A minibinder against an HNH motif protein, substitution by substitution

The surface this binder covers combines an exposed strand near the target's N terminus, one face of a helix and the nonpolar side chains between them, with arginines around the rim. The target is an HNH endonuclease signature motif containing protein from Sphingobium herbicidovorans, possibly just one domain of it, and the binder has 63 residues. Nothing here was tested at the bench: the structures and all changes in binding come from computation.

Target sequence: MPNPLRTLRFQRLPHPAMRQPCIIPINIAPTKQGYVQLKRRDDEGRGKTENLHRIVYRSRKGPIPPGWEVDHICNRRACCNAEHLRCLQRLDHLRVTNRQRNAGRLEEARCYWEAHRHSRHVTGAEMGERFGASQTTGNRWIRIWKAEGCDSL

Starting binder sequence: QKKKYDEIIAEFKDSADNSARLIRTRKDGYTVIINTADGSEEFDADFKKAISIFLKFLENPDQ

Predicted structure:
Amino acid sequence: MPNPLRTLRFQRLPHPAMRQPCIIPINIAPTKQGYVQLKRRDDEGRGKTENLHRIVYRSRKGPIPPGWEVDHICNRRACCNAEHLRCLQRLDHLRVTNRQRNAGRLEEARCYWEAHRHSRHVTGAEMGERFGASQTTGNRWIRIWKAEGCDSL
Amino acid sequence: QKKKYDEIIAEFKDSADNSARLIRTRKDGYTVIINTADGSEEFDADFKKAISIFLKFLENPDQ
């Protein structure tokens, strides 16, 4: 007889900000971070552990691009309603660590780039030279800021 | 004999009339059984398609 905790059971839980209810597993404990993980045992006896919302997203929405994360619009990490899931590029790794002496450098560089980008072509080499970084770092900064849509100002 | 229902992976039941089961019926095969007031339906599919059928029903069981 299978262990009852291995059969997933769900409830539909209304959400005040969402048109559809959340779909929440009720008989499996989430991780410390609040995610529900599914362990599937294949014929080889080796299971793969994966967050359930990623499985749901791939099944209902499509592939997850490398370097992207599946985010819960409803802010309920255990939710499996595909209409409450979106794929986002993780932009927090733009967070060059603000520790040490370089905490203000990134903010200064962004302010400089935003101030000049509409009047001339600002290169990664220029950013790197001006703010004490490599050309590669300067190119990475510009790429990330363009992806953010420049509404930080 | 219950060879179609070897391992129940997931199930759902709401108030009275809507239910679904996702069942692993063999190595690479899954069956989704959906019951509503209108009757019973059974779908055989691979994992990805079976989970999609099951979850789509949970999202809108009245459709």

At the outset, the binder's first strand runs along target residues Thr7 to Arg12, with binder Ile9 and Glu11 forming backbone hydrogen bonds to target Leu8. The binder's helix lies across target Phe10, Ile23, Ile55, Val56, Ser59 and Arg60. Each variant is made from the best design so far and compared with it, and all substitutions are in the binder.

The first variant, K4Y, is predicted to bind worse. Binder Lys4 sits in a loop and has no lasting contact with the target, yet with tyrosine there the binder cannot be placed reliably. The contacts offer no explanation, and the starting design stays.

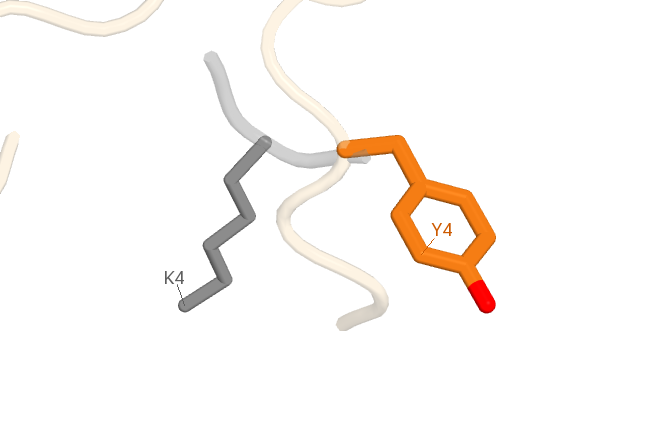
K4Y overlaid on the earlier pose, with no target residue near enough to draw; in the close-ups, old side chains are gray, new ones orange and target residues blue. Here and below, any dashes link polar atoms that lie close in one sampled model; the discussion ignores those that don't recur across predictions.

With E7N, predicted binding is about the same. Neither glutamate nor asparagine at this first-strand position holds on to the target. Elsewhere, a backbone hydrogen bond to target Arg12 passes from binder Glu59 to Phe57, and binder Phe47 leaves target Ile55. The substitution is not kept.

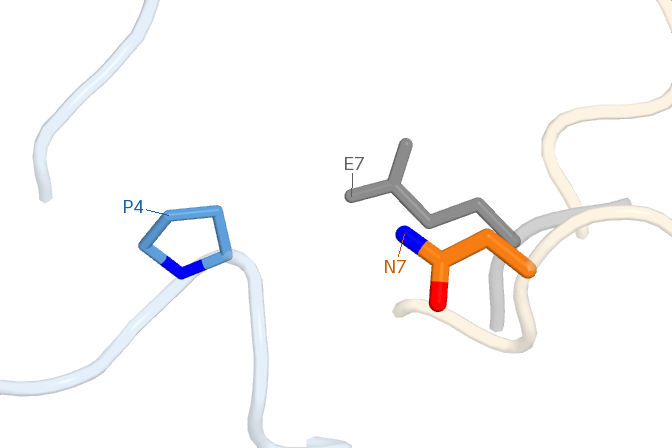
E7N beside target Pro4.

F47Y/F54A is predicted to bind far worse. Both phenylalanines belong to the binder's helix, Phe47 resting against target Ile55 and Phe54 against target Phe10, and the variant has no dependable pose. A hydroxyl in a greasy setting could be costly, as could the gap left by removing a ring, but the pair does not tell us which matters.

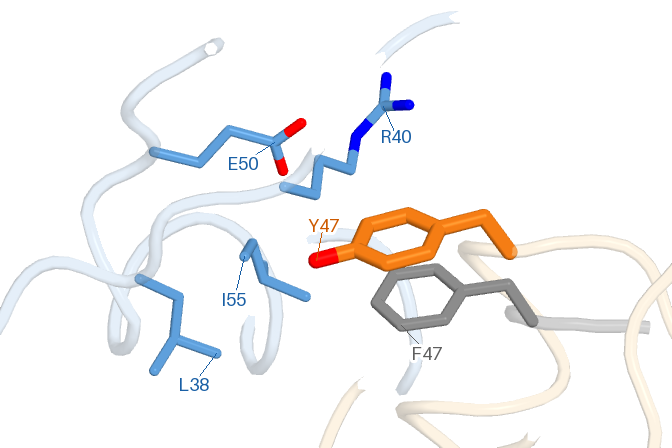
F47Y with target Leu38, Arg40, Glu50 and Ile55.

K56E also gives a design predicted to bind far worse. Binder Lys56, on the helix, lies against target Arg60, so a negative charge might look like a natural improvement. Instead the binder's position becomes uncertain. The contacts do not say why, and the result is a caution against designing by the nearest charge alone.

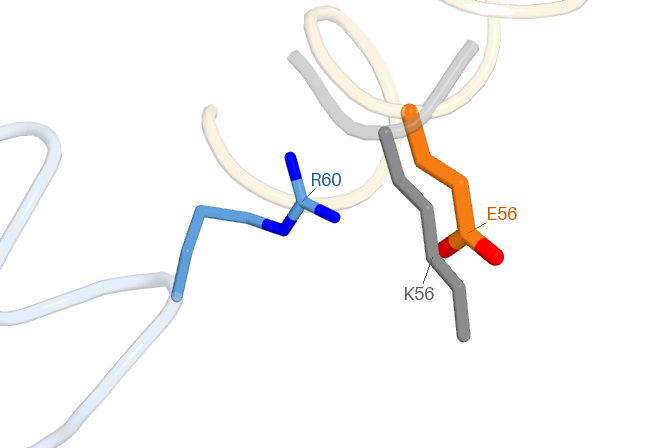
K56E next to target Arg60.

The L58Q/P61L variant is predicted to bind worse. On the binder's helix, Leu58 touches target Phe10 and Ile23; glutamine keeps Ile23 and the backbone hydrogen bond to target Arg12 but gives up Phe10. In the following loop, Leu61 lies against Arg12 as proline did and adds a backbone hydrogen bond. Other contacts come and go, including the loss of binder Glu11's salt bridge to target Arg9. A polar amide plausibly suits the Phe10 patch poorly, though its effect is not isolated.

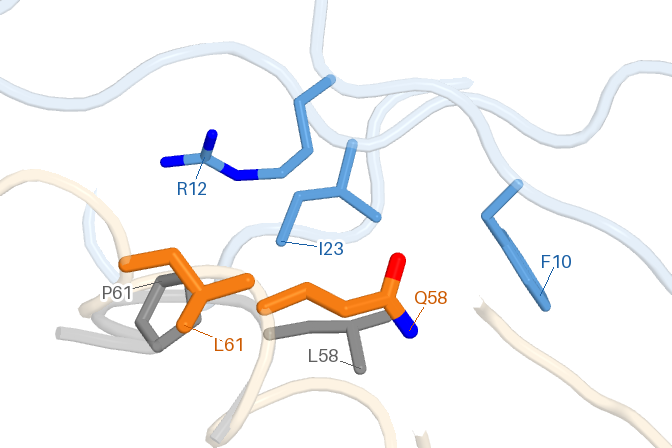
L58Q/P61L with target Phe10, Arg12 and Ile23.

Combining F12W/L58A yields a variant predicted to bind far worse. Binder Phe12, on the first strand, had leaned on target Arg12, while Leu58 had covered target Phe10 and Ile23. Now no clear binding position emerges. Tryptophan may be too bulky, alanine may leave the nonpolar patch uncovered, or both.

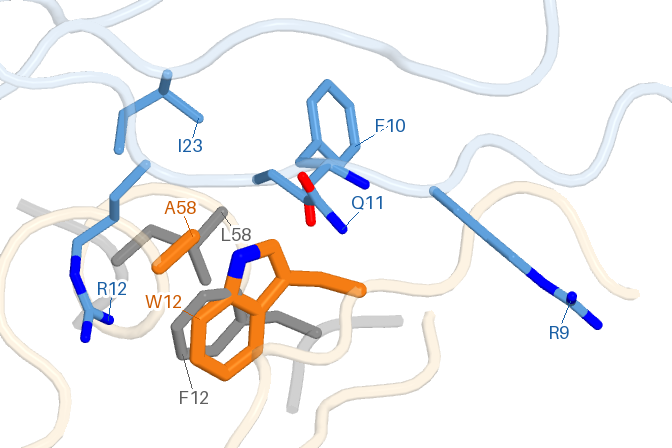
F12W/L58A among target Arg9, Phe10, Gln11, Arg12 and Ile23.

E59I, on its own, is predicted to bind far worse. Binder Glu59, near the end of the helix, forms a salt bridge with target Arg60, touches target Ile23 and Asn81, and bonds through its backbone to target Arg12. With isoleucine the pose is no longer trustworthy. This suggests that the carboxylate is worth having even with the like charge of target Glu83 close by.

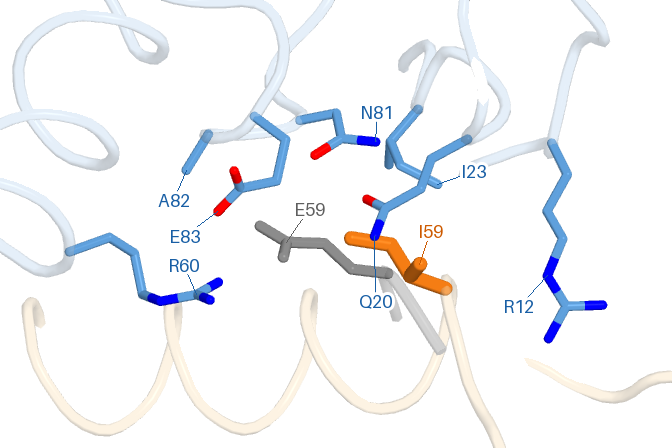
E59I with nearby target residues including Ile23, Arg60, Asn81 and Glu83.

For E11N/E59Y the prediction is again far worse binding. Asparagine removes the charge with which binder Glu11 pairs with target Arg9, and tyrosine removes the one with which Glu59 pairs with target Arg60. The binder finds no settled placement. Losing Glu59 could be enough, judging by E59I, so this says little about position 11.

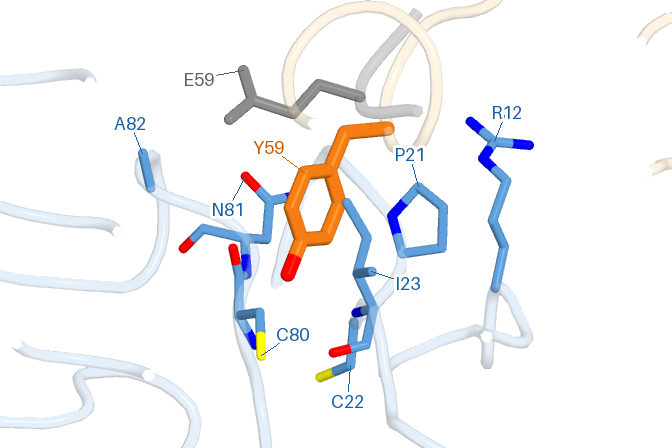
E59Y overlaid on the earlier pose, near target Arg12, Pro21, Ile23 and Asn81.

E11K/K27R is predicted to bind far worse, too. Lysine puts a positive charge on the binder's strand where glutamate faced target Arg9, whereas arginine preserves the charge of loop residue Lys27, which only grazes target Asp43. The resulting pose is unreliable. Repulsion from Arg9 is a reasonable guess, but neither substitution is tested alone. The starting design is still the best design so far.

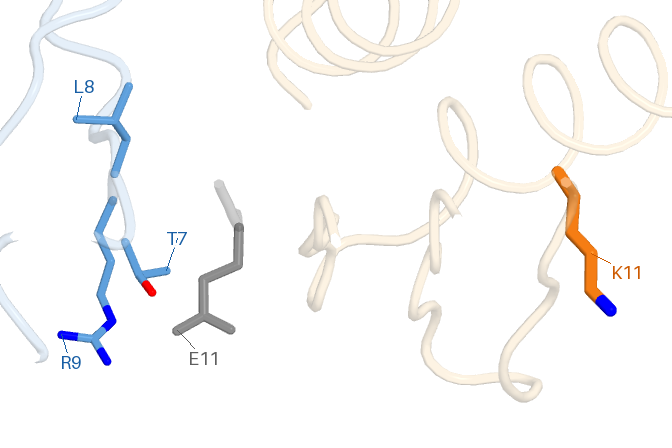
E11K overlaid on the earlier pose, beside target Thr7, Leu8 and Arg9.

The A10M variant is predicted to bind far better. Binder Ala10, in the first strand, only just reaches target Thr7, Leu8 and Phe10. Methionine extends a long, flexible, nonpolar side chain against target Leu8, Phe10 and Leu38, probably filling space that alanine left empty. Binder Phe47 also meets Leu38, Asp14 pairs with target Arg12, and Arg24 bonds to the backbone of target Asp42. The gain comes despite losing Glu11's salt bridge to target Arg9 and Glu59's backbone bond to Arg12, so neither looks essential. A10M is carried forward.

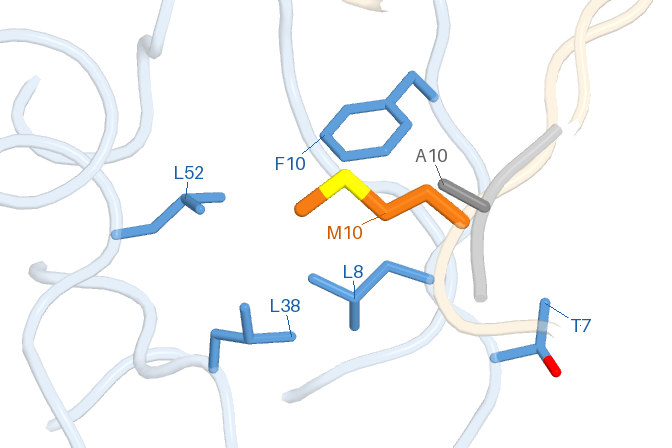
A10M with target Thr7, Leu8, Phe10, Leu38 and Leu52.

Adding L55A produces a design predicted to bind better. Leu55 on the binder's helix had rested on target Val56. Alanine touches target Arg60 instead, and binder Ile51, one turn away, takes up the contact with Val56. Binder Met10 lets go of target Leu8, and Glu59 of target Asn81. A smaller side chain may allow the two helices to fit together more comfortably. The best design so far now carries A10M/L55A.

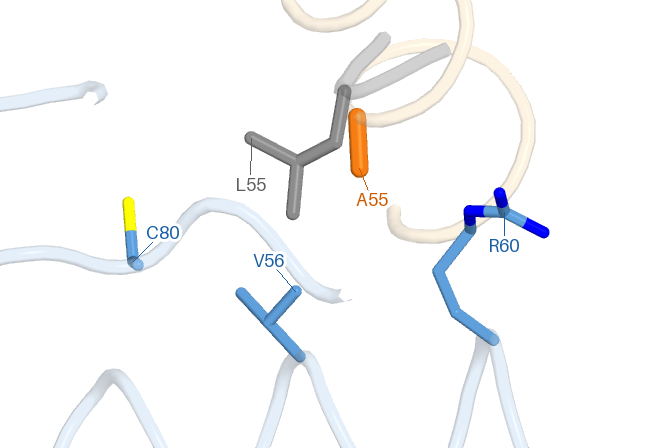
L55A near target Val56, Arg60 and Cys80.

E59R is predicted to bind worse. Reversing the charge at binder position 59 swaps its partners: arginine forms a salt bridge with target Glu83 and touches Asn81, but now sits beside the like charge of target Arg60. Binder Ser52 gains a hydrogen bond to Arg60. Pairing with Glu83 seems an incomplete substitute for pairing with Arg60, and glutamate stays.

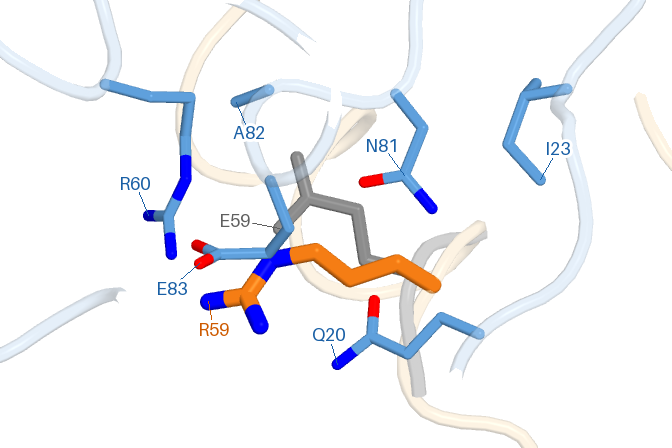
E59R with target Ile23, Arg60, Asn81 and Glu83 among the residues drawn.

With I8V/F57E, the binder is predicted to bind far worse. On its strand, Ile8 had both a backbone hydrogen bond and close contact with target Thr7; on its helix, Phe57 had a backbone hydrogen bond to target Arg12. Neither replacement keeps a steady contact, the binder shifts, and its Arg24 loses the bond to target Asp42. Valine and glutamate have the same backbone groups, so the cause may be indirect, perhaps disturbed packing within the binder. The two effects cannot be separated.

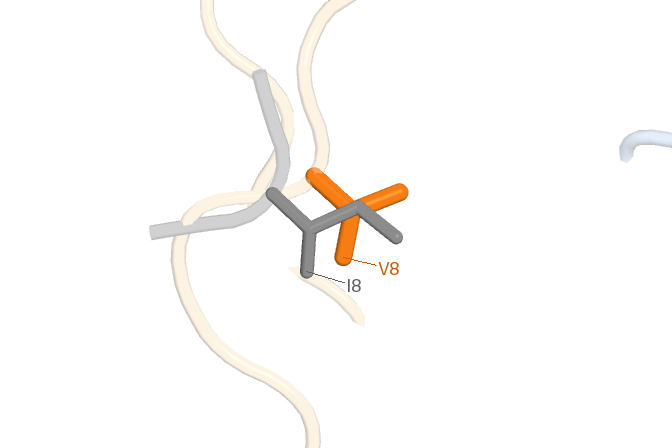
I8V, with the old binder overlaid on the new pose and no target residue near enough to draw.

E41R/P61L is predicted to bind better. Binder position 41, in the fourth strand, has no persistent target contact as glutamate or as arginine, and Leu61 lies against target Arg12 just as proline did. Binder Glu11 gains a backbone hydrogen bond with target Phe10, extending the strand pairing, while Phe57 loses its bond to Arg12. The longer pairing may help, but neither substitution can claim the credit, particularly as P61L also appeared in the poorer L58Q/P61L variant. Both join the best design so far.

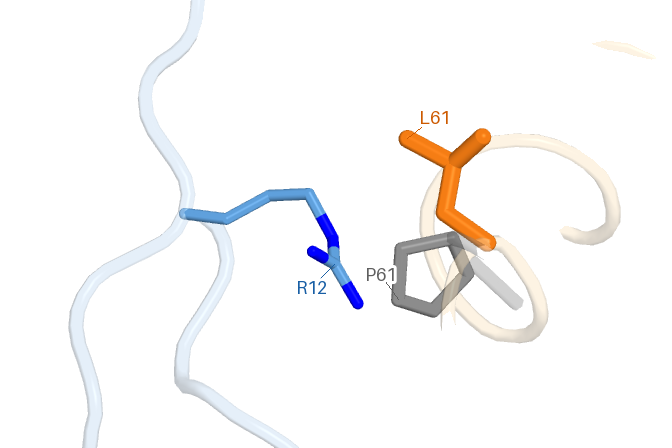
P61L beside target Arg12.

Next, F12I is predicted to bind worse. Binder Phe12 now touches both target Phe10 and Arg12. Isoleucine keeps only Phe10, and the salt bridge from binder Asp62 to Arg12 disappears as well. A flat aromatic ring can lie along an arginine side chain in a way that a short branched group cannot, which may account for the difference. Phenylalanine is retained.

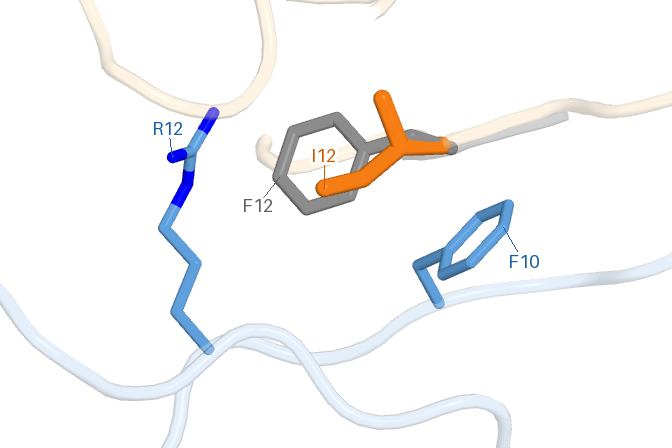
F12I with target Phe10 and Arg12.

Q63N leaves predicted binding essentially unchanged. The binder's terminal glutamine merely brushes target Gln20, and the shorter asparagine makes no lasting contact. So faint a contact appears to contribute little, and the substitution is not adopted.

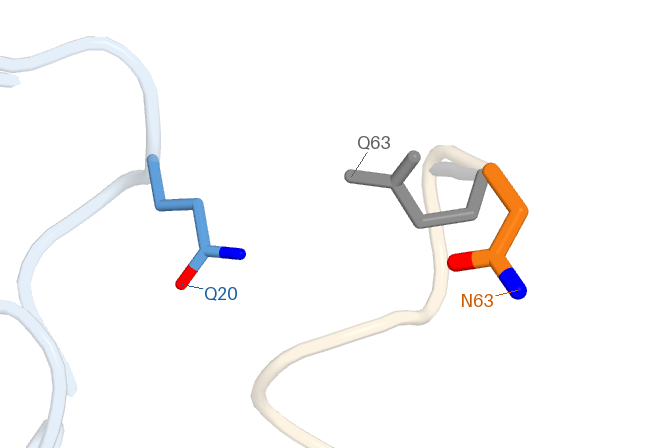
Q63N near target Gln20.

The K27N/E59F variant is predicted to bind far worse. Asparagine in the binder's loop loses the contact Lys27 had with target Asp43. Phenylalanine touches target Ile23 and Asn81 but cannot supply Glu59's salt bridge to Arg60 or its hydrogen bond to the backbone of target Ala82. Binder Asp62 also loses target Arg12, although Glu11 pairs with target Arg9 and Ser52 bonds to Arg60. The outcome fits the other replacements of Glu59, but K27N may share the cost.

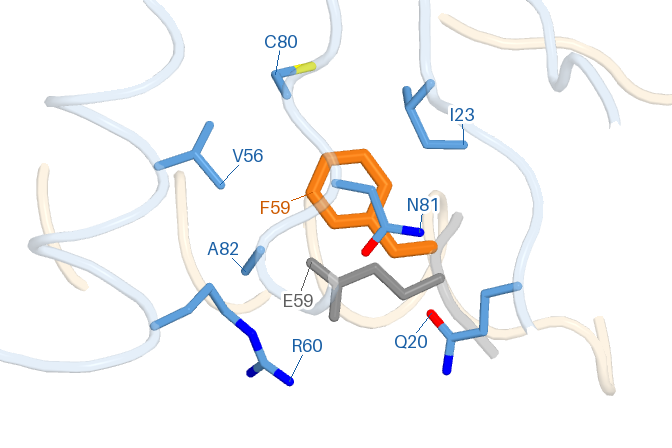
E59F with surrounding target residues including Ile23, Val56, Arg60, Asn81 and Ala82.

R24Q is predicted to bind about as well as the best design so far. Arg24, on the binder's second strand, hydrogen bonds to the backbone of target Arg41 and Asp42. Glutamine keeps the Arg41 bond, while binder Tyr5 and Glu7 also engage Arg41 and Tyr30 bonds to target Arg40. This edge seems to accept different polar arrangements, and Arg24 remains.

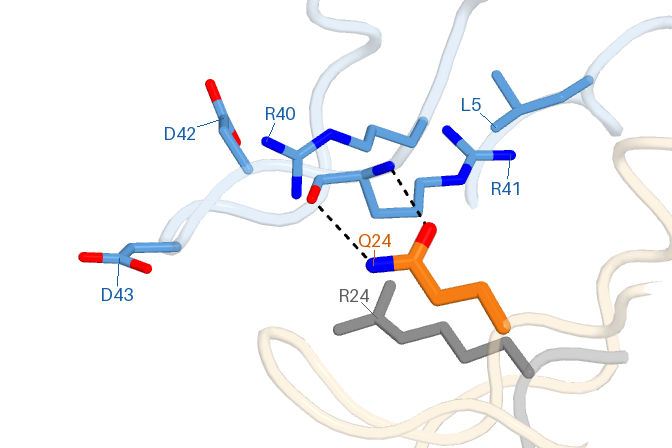
R24Q with target Leu5, Arg40, Arg41, Asp42 and Asp43.

F12Y makes no appreciable difference to predicted binding. Tyrosine at binder position 12 contacts target Phe10 and Arg12 just as phenylalanine does. Set beside F12I, this suggests that the ring is what counts, with the hydroxyl merely tolerated. The substitution is not taken up.

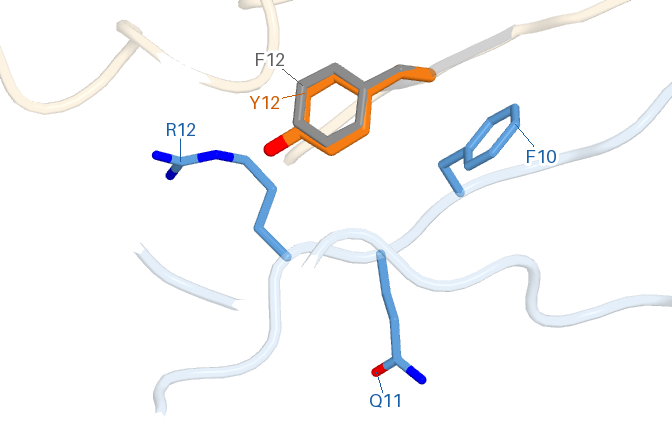
F12Y with target Phe10, Gln11 and Arg12.

The best design overall carries A10M/E41R/L55A/P61L. It is predicted to bind far better than the starting design, and its interface is modelled with confidence.

Final binder sequence: QKKKYDEIIMEFKDSADNSARLIRTRKDGYTVIINTADGSREFDADFKKAISIFAKFLENLDQ

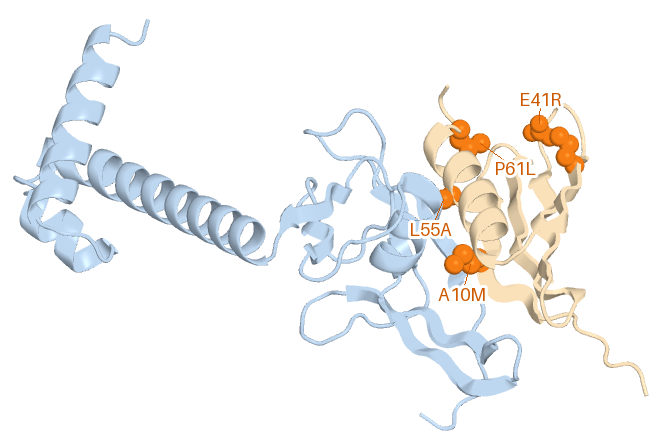
The whole final complex, with the target pale blue, the binder pale orange and side chains that differ from the start as orange spheres.

The predictions favor a binder that pairs a strand with the target's backbone from Thr7 to Phe10 and covers the adjoining nonpolar surface. A long hydrophobic side chain at binder position 10, reaching target Phe10 and Leu38, brings the clearest gain. Binder Phe47, Phe54 and Leu58 complete that cover, and they are best left large and nonpolar, as is Ile8, although the evidence for all four comes from paired substitutions. Position 12 favors phenylalanine or tyrosine against target Phe10 and Arg12. Along the target's helix, the preference is for a small residue at binder position 55, with Ile51 meeting target Val56, and for glutamate at 59 to pair with target Arg60. Arg41 and Leu61 in the binder are supported only as a pair.

The changes that the predictions discourage are replacing Glu59 with a hydrophobic or positive residue, putting isoleucine at 12, making Lys56 acidic and putting tyrosine at 4. A positive charge at 11, facing target Arg9, is also suspect. Binder positions 7, 24 and 63 accept the polar replacements tried, with little predicted effect on binding.